The target is a DUF6894 domain-containing protein from Methylobacterium.

Target sequence: MPRFFIDTDDSAHVIIDEDGAEYRDLASAEDMAMRTLPEMAQSRHPARNWREISATVRDEAGVIRFRASLALTVERVRLDRNAPEKAAA

Starting nanobody, numbered sequentially along the chain: QVQLVESGGGLVQAGGSLRLSCAASGALSDLVIVTWFRQAPGKEREFVAAVDSDESMITYLPSVKGRFTISRDNAKNTVYLQMSSLKPEDTAVYYCGGLTGVLSYFRRRPDYWGQGTQVTVSS

Structure prediction before any mutation:
């Protein structure tokens, strides 16, 4: 089974997979990498308007074979149509 | 909630074989990855082997590769570690670890641990 290395970046920390693991094929390593993304997203409360998390698959030669990422964009929407009229401060 | 119980440890002469079992009290299918770790006296806990739910990922500590085989039997809710060509340096308490997500594998932090089973390899 080929060996791949999956690095993860949760926007705060990058963890390098130094040992790797053996996978049935590249597609299996890609699937494992993609499965880390929602788990990383769950463990963080975004305090900013933008966040990106990623997982990267490297082969034994150090070549990047696959990268997947999730981007979070936040828009703060004010709904004051029913609010009493007041002067802008 | 999953409880893990290891068994099959014991005293064996160098060159011998043992099969360790890790039995899950809940559904083994809730554990996406199962790992074996070991800890020798005075040493830090060391990764030994891991397998995911459909054996699409299997990995071994280099010093045990070719001598140890990890496998899953989902029908019996059990993961096995077949150990052969045992050496005195394999002497340790062996722990089964269970992971409900894949991220904890890359952080080396199983969600569930068994209490361990002693393996002693005499010369």
């Amino acid at each position: 089974m080929p060996r791949f290395f999956i690095d993860t970046d949760d926007s705060a920390h990058v963890i390098i997979d130094e040992d790797g693991a053996e996978y049935r094929d590249l597609a299996s390593a890609e699937d494992m990498a993609m499965r880390t993304l929602p788990e990383m997203a769950q463990s963080r409360h975004p305090a900013r308007n933008w966040r990106e998390i990623s997982a990267t698959v490297r082969d034994e030669a150090g070549v990047i074979r696959f990268r997947a990422s999730l981007a979070l964009t936040v828009e703060r929407v004010r709904l004051d149509r029913n609010a009493p009229e007041k002067a802008a401060a | 909630q999953v409880q893990l119980v290891e068994s099959g440890g014991g005293l064996v002469q160098a060159g011998g074989s043992l099969r360790l079992s890790c039995a899950a009290s809940g559904a083994l299918s809730d554990l996406v990855i199962v790992t074996w770790f070991r800890q020798a006296p005075g040493k830090e806990r060391e990764f030994v082997a891991a397998v995911d739910s459909d054996e699409s990922m299997i990995t071994y500590l280099p010093s045990v590769k070719g001598r140890f085989t990890i496998s899953r039997d989902n029908a019996k809710n059990t993961v096995y570690l077949q150990m052969s060509s045992l050496k005195p340096e394999d002497t340790a308490v062996y722990y089964c670890g269970g992971l409900t997500g894949v991220l904890s594998y890359f952080r080396r932090r199983p969600d569930y641990w068994g209490q361990g089973t002693q393996v002693t390899v005499s010369s």

None of these binders has been made or assayed, so all structures and effects on binding are predictions.

## Mutant 1

The starting nanobody is the first reference, and its mutations are aspartate 54 to glycine in CDR2 and arginine 107 to threonine in CDR3. Asp54 hydrogen-bonds through its backbone to target Arg24, and Arg107 rests against target Ile15.

Predicted stability is essentially unchanged, and the reference stays. Gly54 keeps the bond, which needs no side chain, while Thr107 only grazes Ile15. Neither original side chain seems essential.

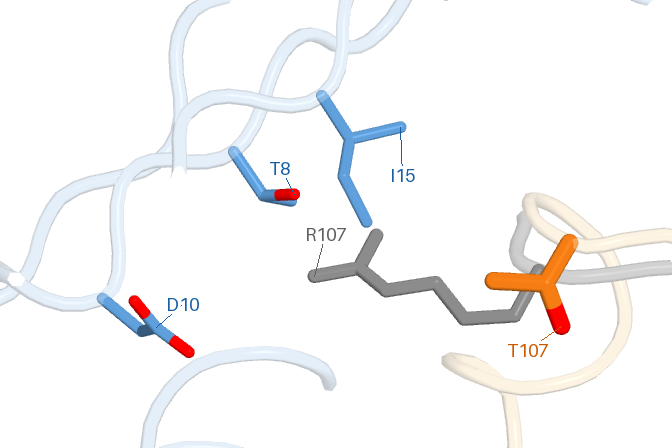
Arginine 107 (gray) to threonine (orange), with target Thr8, Asp10 and Ile15 in blue. The close-ups each come from a single predicted structure, whose polar contacts are dashed; the text follows the consensus of the predictions, so the two can differ.

## Mutant 2

This mutant changes glutamate 55 to glutamine in CDR2 and leucine 103 to asparagine in CDR3. Glu55 skims target Met1 and Arg24. Leu103 lies against target Glu39 and Met40, its backbone hydrogen-bonded to Glu39.

The pair is predicted to destabilize the complex and is dropped. Gln55 remains peripheral. Asn103 adds a hydrogen bond to target Thr36 but leaves Met40, and binder Arg107 loses its packing against target Ile15. The polar bond probably cannot repay the lost hydrophobic contact.

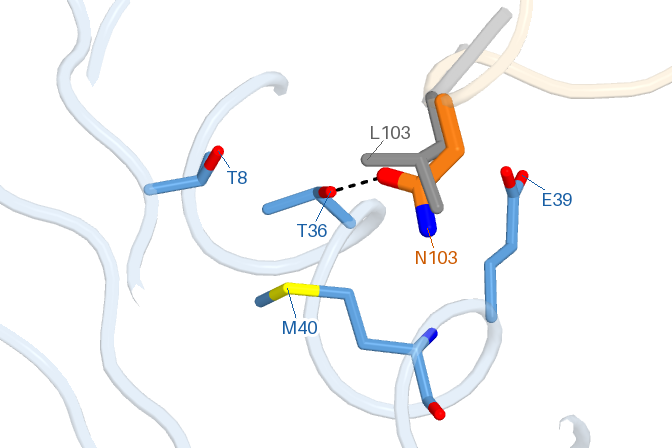
Leucine 103 to asparagine, with target Thr36, Glu39 and Met40.

## Mutant 3

Methionine 57 to leucine in CDR2 comes with phenylalanine 106 to leucine in CDR3. Met57 contacts target Ala21, Tyr23 and Met32, while Phe106 spans target Ile6, Asp17, Met32 and Thr36.

Together they are predicted to destabilize the complex, so neither is kept. Leu57 retains the same partners, but Leu106 holds only Ile6, and binder Leu103 picks up target Thr36. The cost could lie in reduced coverage at 106 or in the fit of a branched side chain at 57.

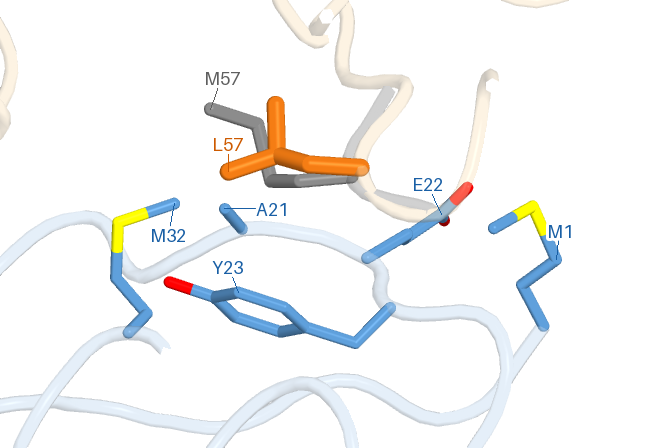
Methionine 57 to leucine, with target Ala21, Tyr23 and Met32.

## Mutant 4

Both mutations lie in CDR2: aspartate 54 to glycine and serine 56 to glutamate. Each original residue hydrogen-bonds through its backbone to target Arg24, and Ser56 also leans against it.

The predicted effect is about neutral, leaving the reference in place. Gly54 now only brushes Arg24, while Glu56 preserves serine's contacts without forming a salt bridge. A bond between backbones can plausibly accommodate different side chains.

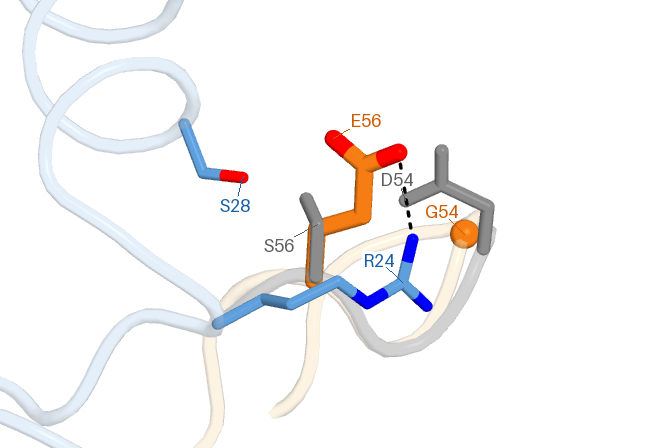
Serine 56 to glutamate and aspartate 54 to glycine, with target Arg24 and Ser28.

## Mutant 5

In CDR3, the mutations are leucine 103 to tyrosine and tyrosine 105 to tryptophan. Leu103 sits on target Glu39 and Met40, whereas Tyr105 hardly reaches target Gly20 and Ala21.

The modelled complex is about as stable as the reference, which stands. Tyr103 keeps leucine's contacts, and Trp105 only skims target Ala21 and Tyr23. Binder Arg108 trades its salt bridge with target Asp19 for a hydrogen bond to the backbone of target Gly20. The added bulk apparently buys little packing.

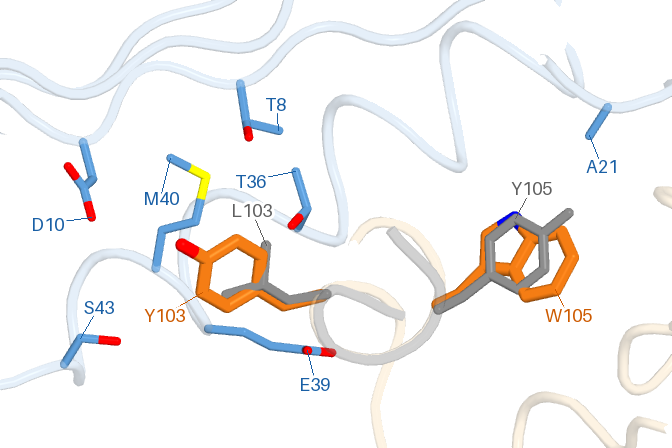
Leucine 103 to tyrosine and tyrosine 105 to tryptophan, with target Ala21, Glu39 and Met40.

## Mutant 6

Tyrosine 105 to phenylalanine is paired with phenylalanine 106 to leucine. Tyr105 grazes target Gly20 and Ala21, and Phe106 covers target Ile6, Asp17, Met32 and Thr36.

This combination is predicted to stabilize the complex and becomes the reference. Phe105 settles against Ala21, while Leu106 keeps only Ile6. Binder Asp52 and Leu103 gain contact with target Met32 and Thr36, respectively. Binder Arg108 again switches from target Asp19 to Gly20, and framework Lys65 is no longer near the like charge of target Arg3.

Since Leu106 also appears in the unfavorable mutant 3, its companion seems to matter. Removing the hydroxyl at 105 may let the ring fit against alanine's methyl group.

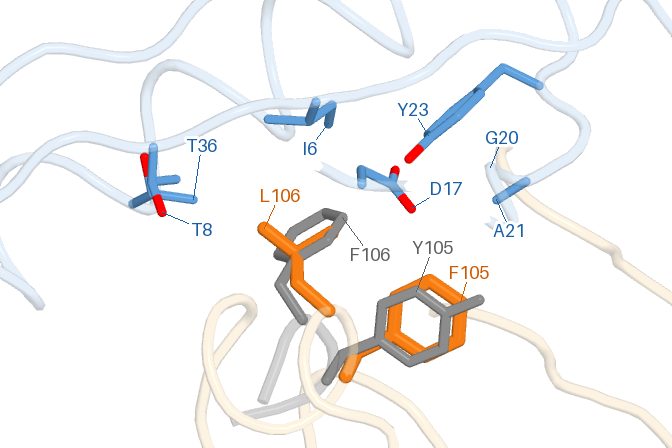
Phenylalanine 106 to leucine and tyrosine 105 to phenylalanine, with target Ile6, Ala21 and Thr36.

## Mutant 7

The mutations are methionine 57 to arginine and leucine 106 to aspartate. Met57 lies against target Ala21, Tyr23 and Met32, and Leu106 against target Ile6.

They are predicted to destabilize the complex severely and are discarded. The binder cannot be placed reliably, so its new contacts are unknown. Both mutations bring charge to nonpolar surfaces, where shedding water is likely to be costly.

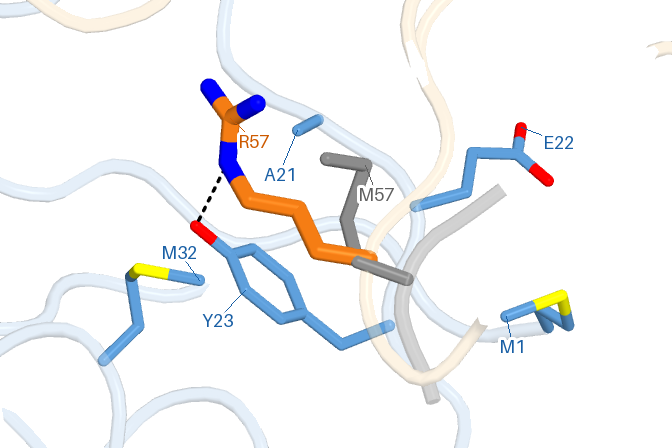
Methionine 57 to arginine, with target Ala21, Tyr23 and Met32.

## Mutant 8

Isoleucine 33 to histidine in CDR1 accompanies leucine 106 to glutamine. Ile33 contacts target Met32, and Leu106 contacts target Ile6.

A large destabilization is predicted, and the reference holds. His33 still meets Met32, though binder Asp52 no longer does, and Gln106 hydrogen-bonds to the backbone of Ile6. Polar groups are probably poor substitutes beside these hydrophobic residues, but the two effects cannot be separated.

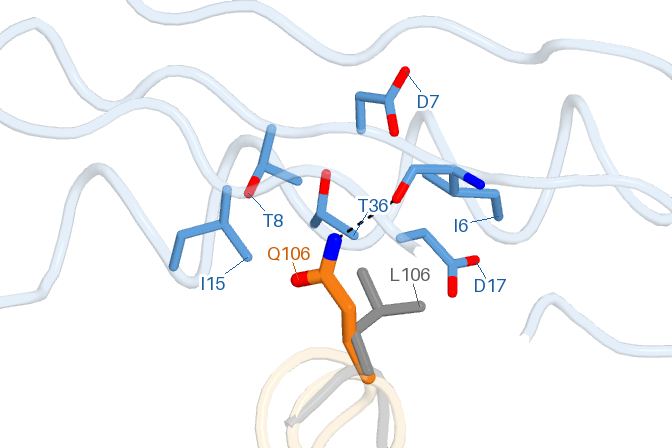
Leucine 106 to glutamine, with target Ile6, Thr8 and Asp17.

## Mutant 9

This mutant combines methionine 57 to asparagine with valine 102 to histidine in CDR3. Met57 covers target Ala21, Tyr23 and Met32. Val102 nestles against Met32, Arg35 and Thr36 on the target helix, with a backbone hydrogen bond to target Glu39.

The mutations are predicted to destabilize the complex greatly and are not kept. The binder shifts, leaving Asn57 just brushing target Ser28 and Asp31. His102 gains a hydrogen bond to Glu39 but loses Thr36. The backbone bonds from binder Ser56 and Ile58 to the backbones of target Arg24 and Glu22 break, suggesting that Met57 helps hold CDR2 along the target strand.

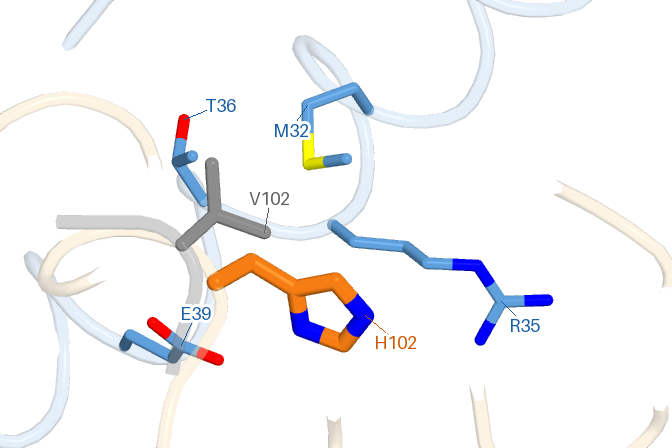
Valine 102 to histidine, with target Met32, Arg35, Thr36 and Glu39.

## Mutant 10

Glutamate 55 to glutamine is combined with valine 102 to isoleucine. In the current reference, the Glu55 backbone bonds to target Arg24, and Val102 touches target Met32, Arg35 and Thr36.

Computed stability hardly moves, so the reference remains. Gln55 only grazes target Met1 and Arg24, and binder Ile33 loses Met32. Ile102 reproduces valine's contacts, probably because it has a similar branched, nonpolar shape.

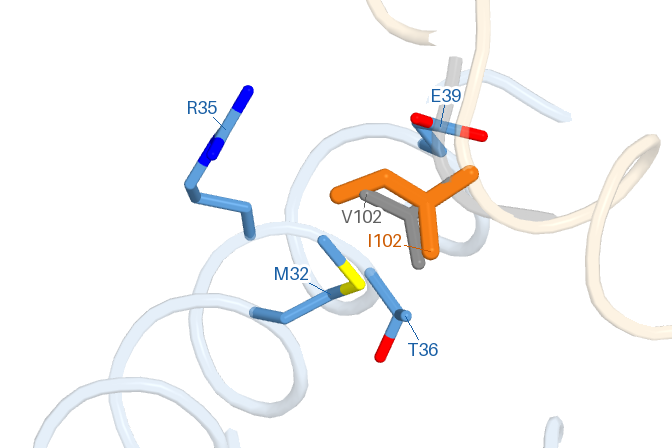
Valine 102 to isoleucine, with target Met32, Arg35, Thr36 and Glu39.

## Mutant 11

Here the mutations are isoleucine 58 to tyrosine in CDR2 and valine 102 to phenylalanine. Ile58 pairs its backbone with that of target Glu22, while Val102 rests on target Met32, Arg35 and Thr36.

The mutant is set aside, as it is predicted to destabilize the complex. Tyr58 keeps the pairing and reaches target Met1. However, neither Phe102 nor binder Leu103 packs against Thr36, binder Thr59 loses its bond to Glu22, and binder Lys65 nears target Arg3 again. A ring at 102 may be too bulky for the helix surface, although Tyr58 could share the cost.

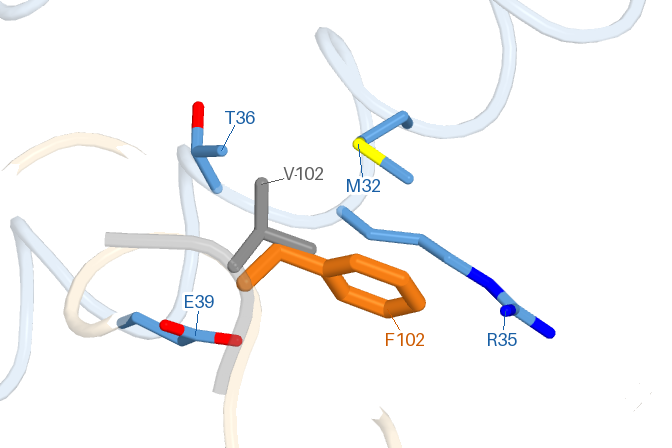
Valine 102 to phenylalanine, with target Met32, Arg35, Thr36 and Glu39.

## Mutant 12

Serine 56 to valine comes with leucine 103 to tyrosine. Ser56 shares a backbone hydrogen bond with target Arg24, and Leu103 contacts target Thr36, Glu39 and Met40.

These mutations are predicted to destabilize the complex and are dropped. Val56 keeps the bond and adds packing against target Arg24 and Ser28. Tyr103 exchanges Thr36 for target Thr8, and binder Lys65 approaches target Arg3. Losing Thr36 might explain the contrast with mutant 5, where position 103 has no such contact to lose, but Val56 may also contribute.

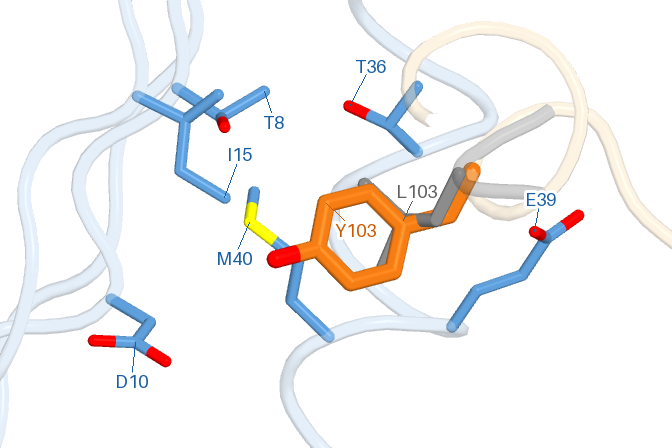
Leucine 103 to tyrosine, with target Thr8, Thr36, Glu39 and Met40.

## Mutant 13

CDR2 receives methionine 57 to asparagine and threonine 59 to leucine. Met57 touches target Ala21, Tyr23 and Met32. Thr59 also touches Ala21 and hydrogen-bonds to the backbone of target Glu22.

The complex is predicted to be strongly destabilized, and the reference stays. Both new side chains make only glancing contact, and binder Ser56 and Ile58 again lose their backbone pairing with the target. Asn57 is common to both mutants that lose it, which points toward a need for nonpolar packing there without isolating the cause.

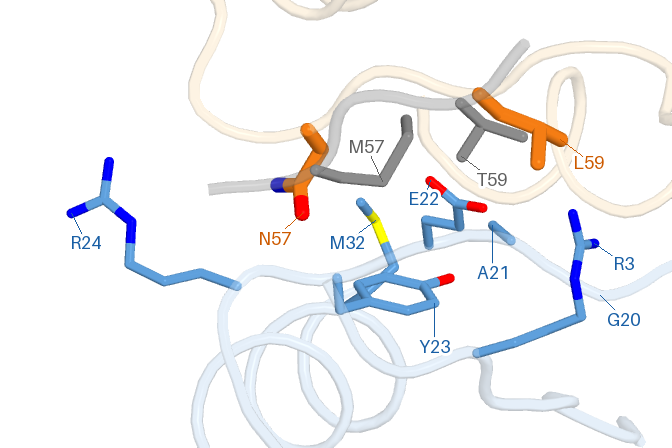
Methionine 57 to asparagine and threonine 59 to leucine, with target Ala21, Glu22, Tyr23 and Met32.

## Mutant 14

The mutations are aspartate 54 to glutamine and, in CDR3, arginine 108 to leucine. Asp54 only skims target Arg24 in this reference, while Arg108 hydrogen-bonds to the backbone of target Gly20.

Predicted to destabilize the complex, the pair is not carried forward. Gln54 stays marginal, and Leu108 merely brushes target Asp19, though binder Val32 gains contact with target Arg35. A likely cost is that leucine's side chain cannot hydrogen-bond to this target loop.

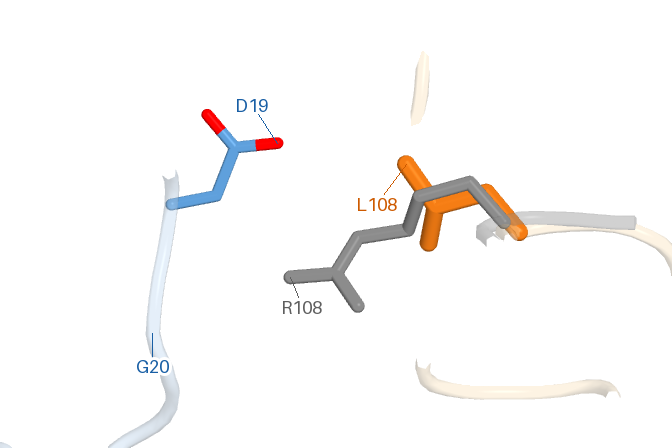
Arginine 108 to leucine, with target Asp19 and Gly20.

## Mutant 15

Serine 56 to leucine is paired with valine 102 to isoleucine. Ser56 bonds backbone to backbone with target Arg24, and Val102 lies on target Met32, Arg35 and Thr36.

No clear change in stability is predicted, and the reference is retained. Both new residues preserve the old contacts, while binder Ile33 loses Met32. The extra carbon atoms seem to find nothing new to cover.

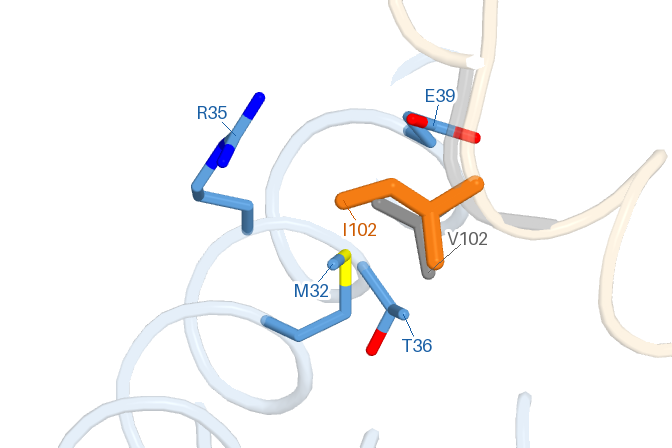
Valine 102 to isoleucine, with target Met32, Arg35, Thr36 and Glu39.

## Mutant 16

CDR3 receives glycine 101 to leucine and valine 102 to isoleucine. Gly101 scarcely reaches target Glu39, while Val102 contacts target Met32, Arg35 and Thr36.

The pair is predicted to stabilize the complex, making this mutant the reference. Leu101 lies against Glu39, Ile102 keeps valine's contacts, and binder Leu103 extends to target Thr8. Ile102 brings no gain in mutants 10 and 15, so the added packing at 101 is a plausible reason, though Leu101 is not tested alone.

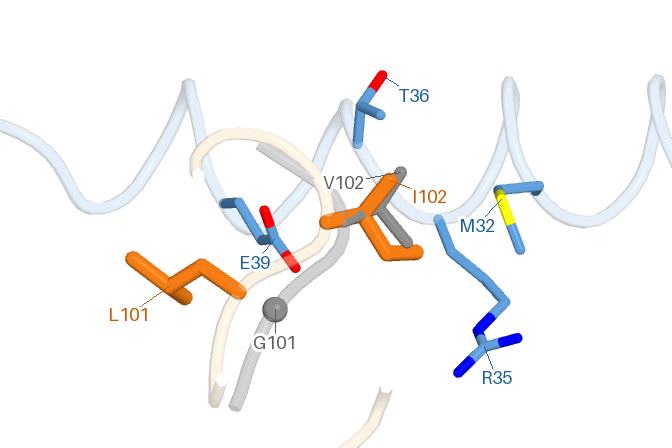
Valine 102 to isoleucine and glycine 101 to leucine, with target Met32, Arg35, Thr36 and Glu39.

## Mutant 17

Aspartate 54 to glycine and arginine 107 to threonine are now applied to this reference. Here the Asp54 backbone bonds to target Arg24, and Arg107 rests against target Ile15.

The mutations are predicted to stabilize the complex, and both enter the reference. Gly54 only grazes Arg24, Thr107 keeps the packing against Ile15, and binder Ile33 loses target Met32. These contacts do not explain the gain. The same pair is neutral in mutant 1, so its effect appears to depend on the intervening CDR3 mutations.

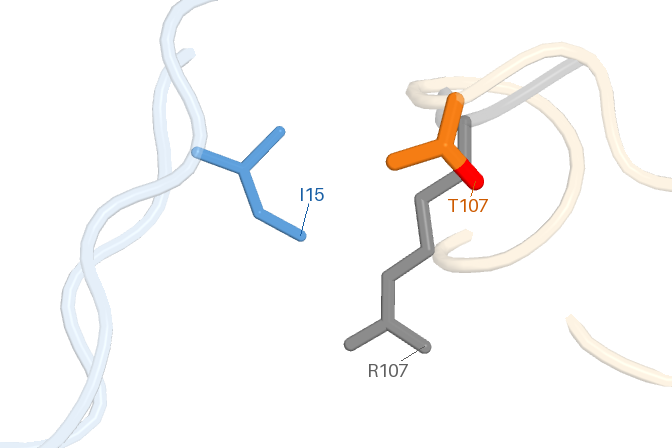
Arginine 107 to threonine, with target Ile15.

## The resulting design

Mutant 17 is the best design overall: QVQLVESGGGLVQAGGSLRLSCAASGALSDLVIVTWFRQAPGKEREFVAAVDSGESMITYLPSVKGRFTISRDNAKNTVYLQMSSLKPEDTAVYYCGGLTLILSFLTRRPDYWGQGTQVTVSS

It carries aspartate 54 to glycine, glycine 101 to leucine, valine 102 to isoleucine, tyrosine 105 to phenylalanine, phenylalanine 106 to leucine and arginine 107 to threonine. Together they are predicted to stabilize the complex greatly relative to the start, and the interface is modelled with confidence.

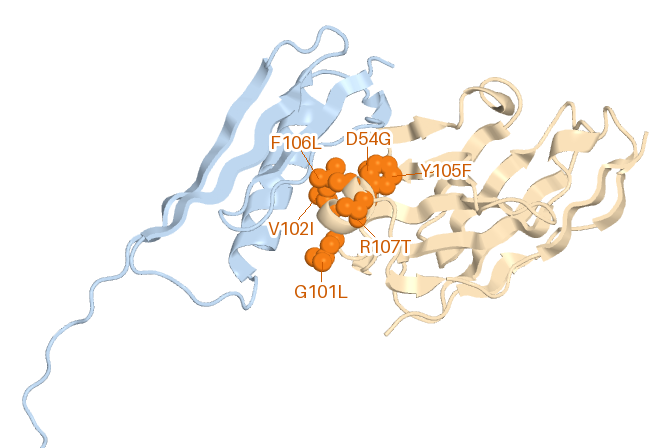
The final complex, with the target in pale blue, the binder in pale orange and the mutated side chains as orange spheres.

## What the target wants

The predictions favor a largely nonpolar CDR3. Aliphatic residues at binder positions 101 to 103 cover the target helix from Met32 to Met40, with backbone bonds from 102 and 103 to target Glu39. Binder Phe105 and Leu106, favored as a pair, meet target Ala21 and Ile6. Binder Thr107 suffices against target Ile15, and position 108 appears to need a hydrogen-bond donor such as arginine.

In CDR2, they favor backbone pairing from binder 56 and 58 to target Arg24 and Glu22, supported by methionine at 57 and a hydrogen-bonding threonine at 59. Framework Lys65 adds a salt bridge to target Glu22. Binder positions 54 to 56 seem more permissive.

The predictions argue against polar or charged residues at 57 and 106, rings at 102 and asparagine at 103, although all this evidence comes from paired mutations. On this target, a new hydrogen bond is not expected to make up for lost nonpolar packing.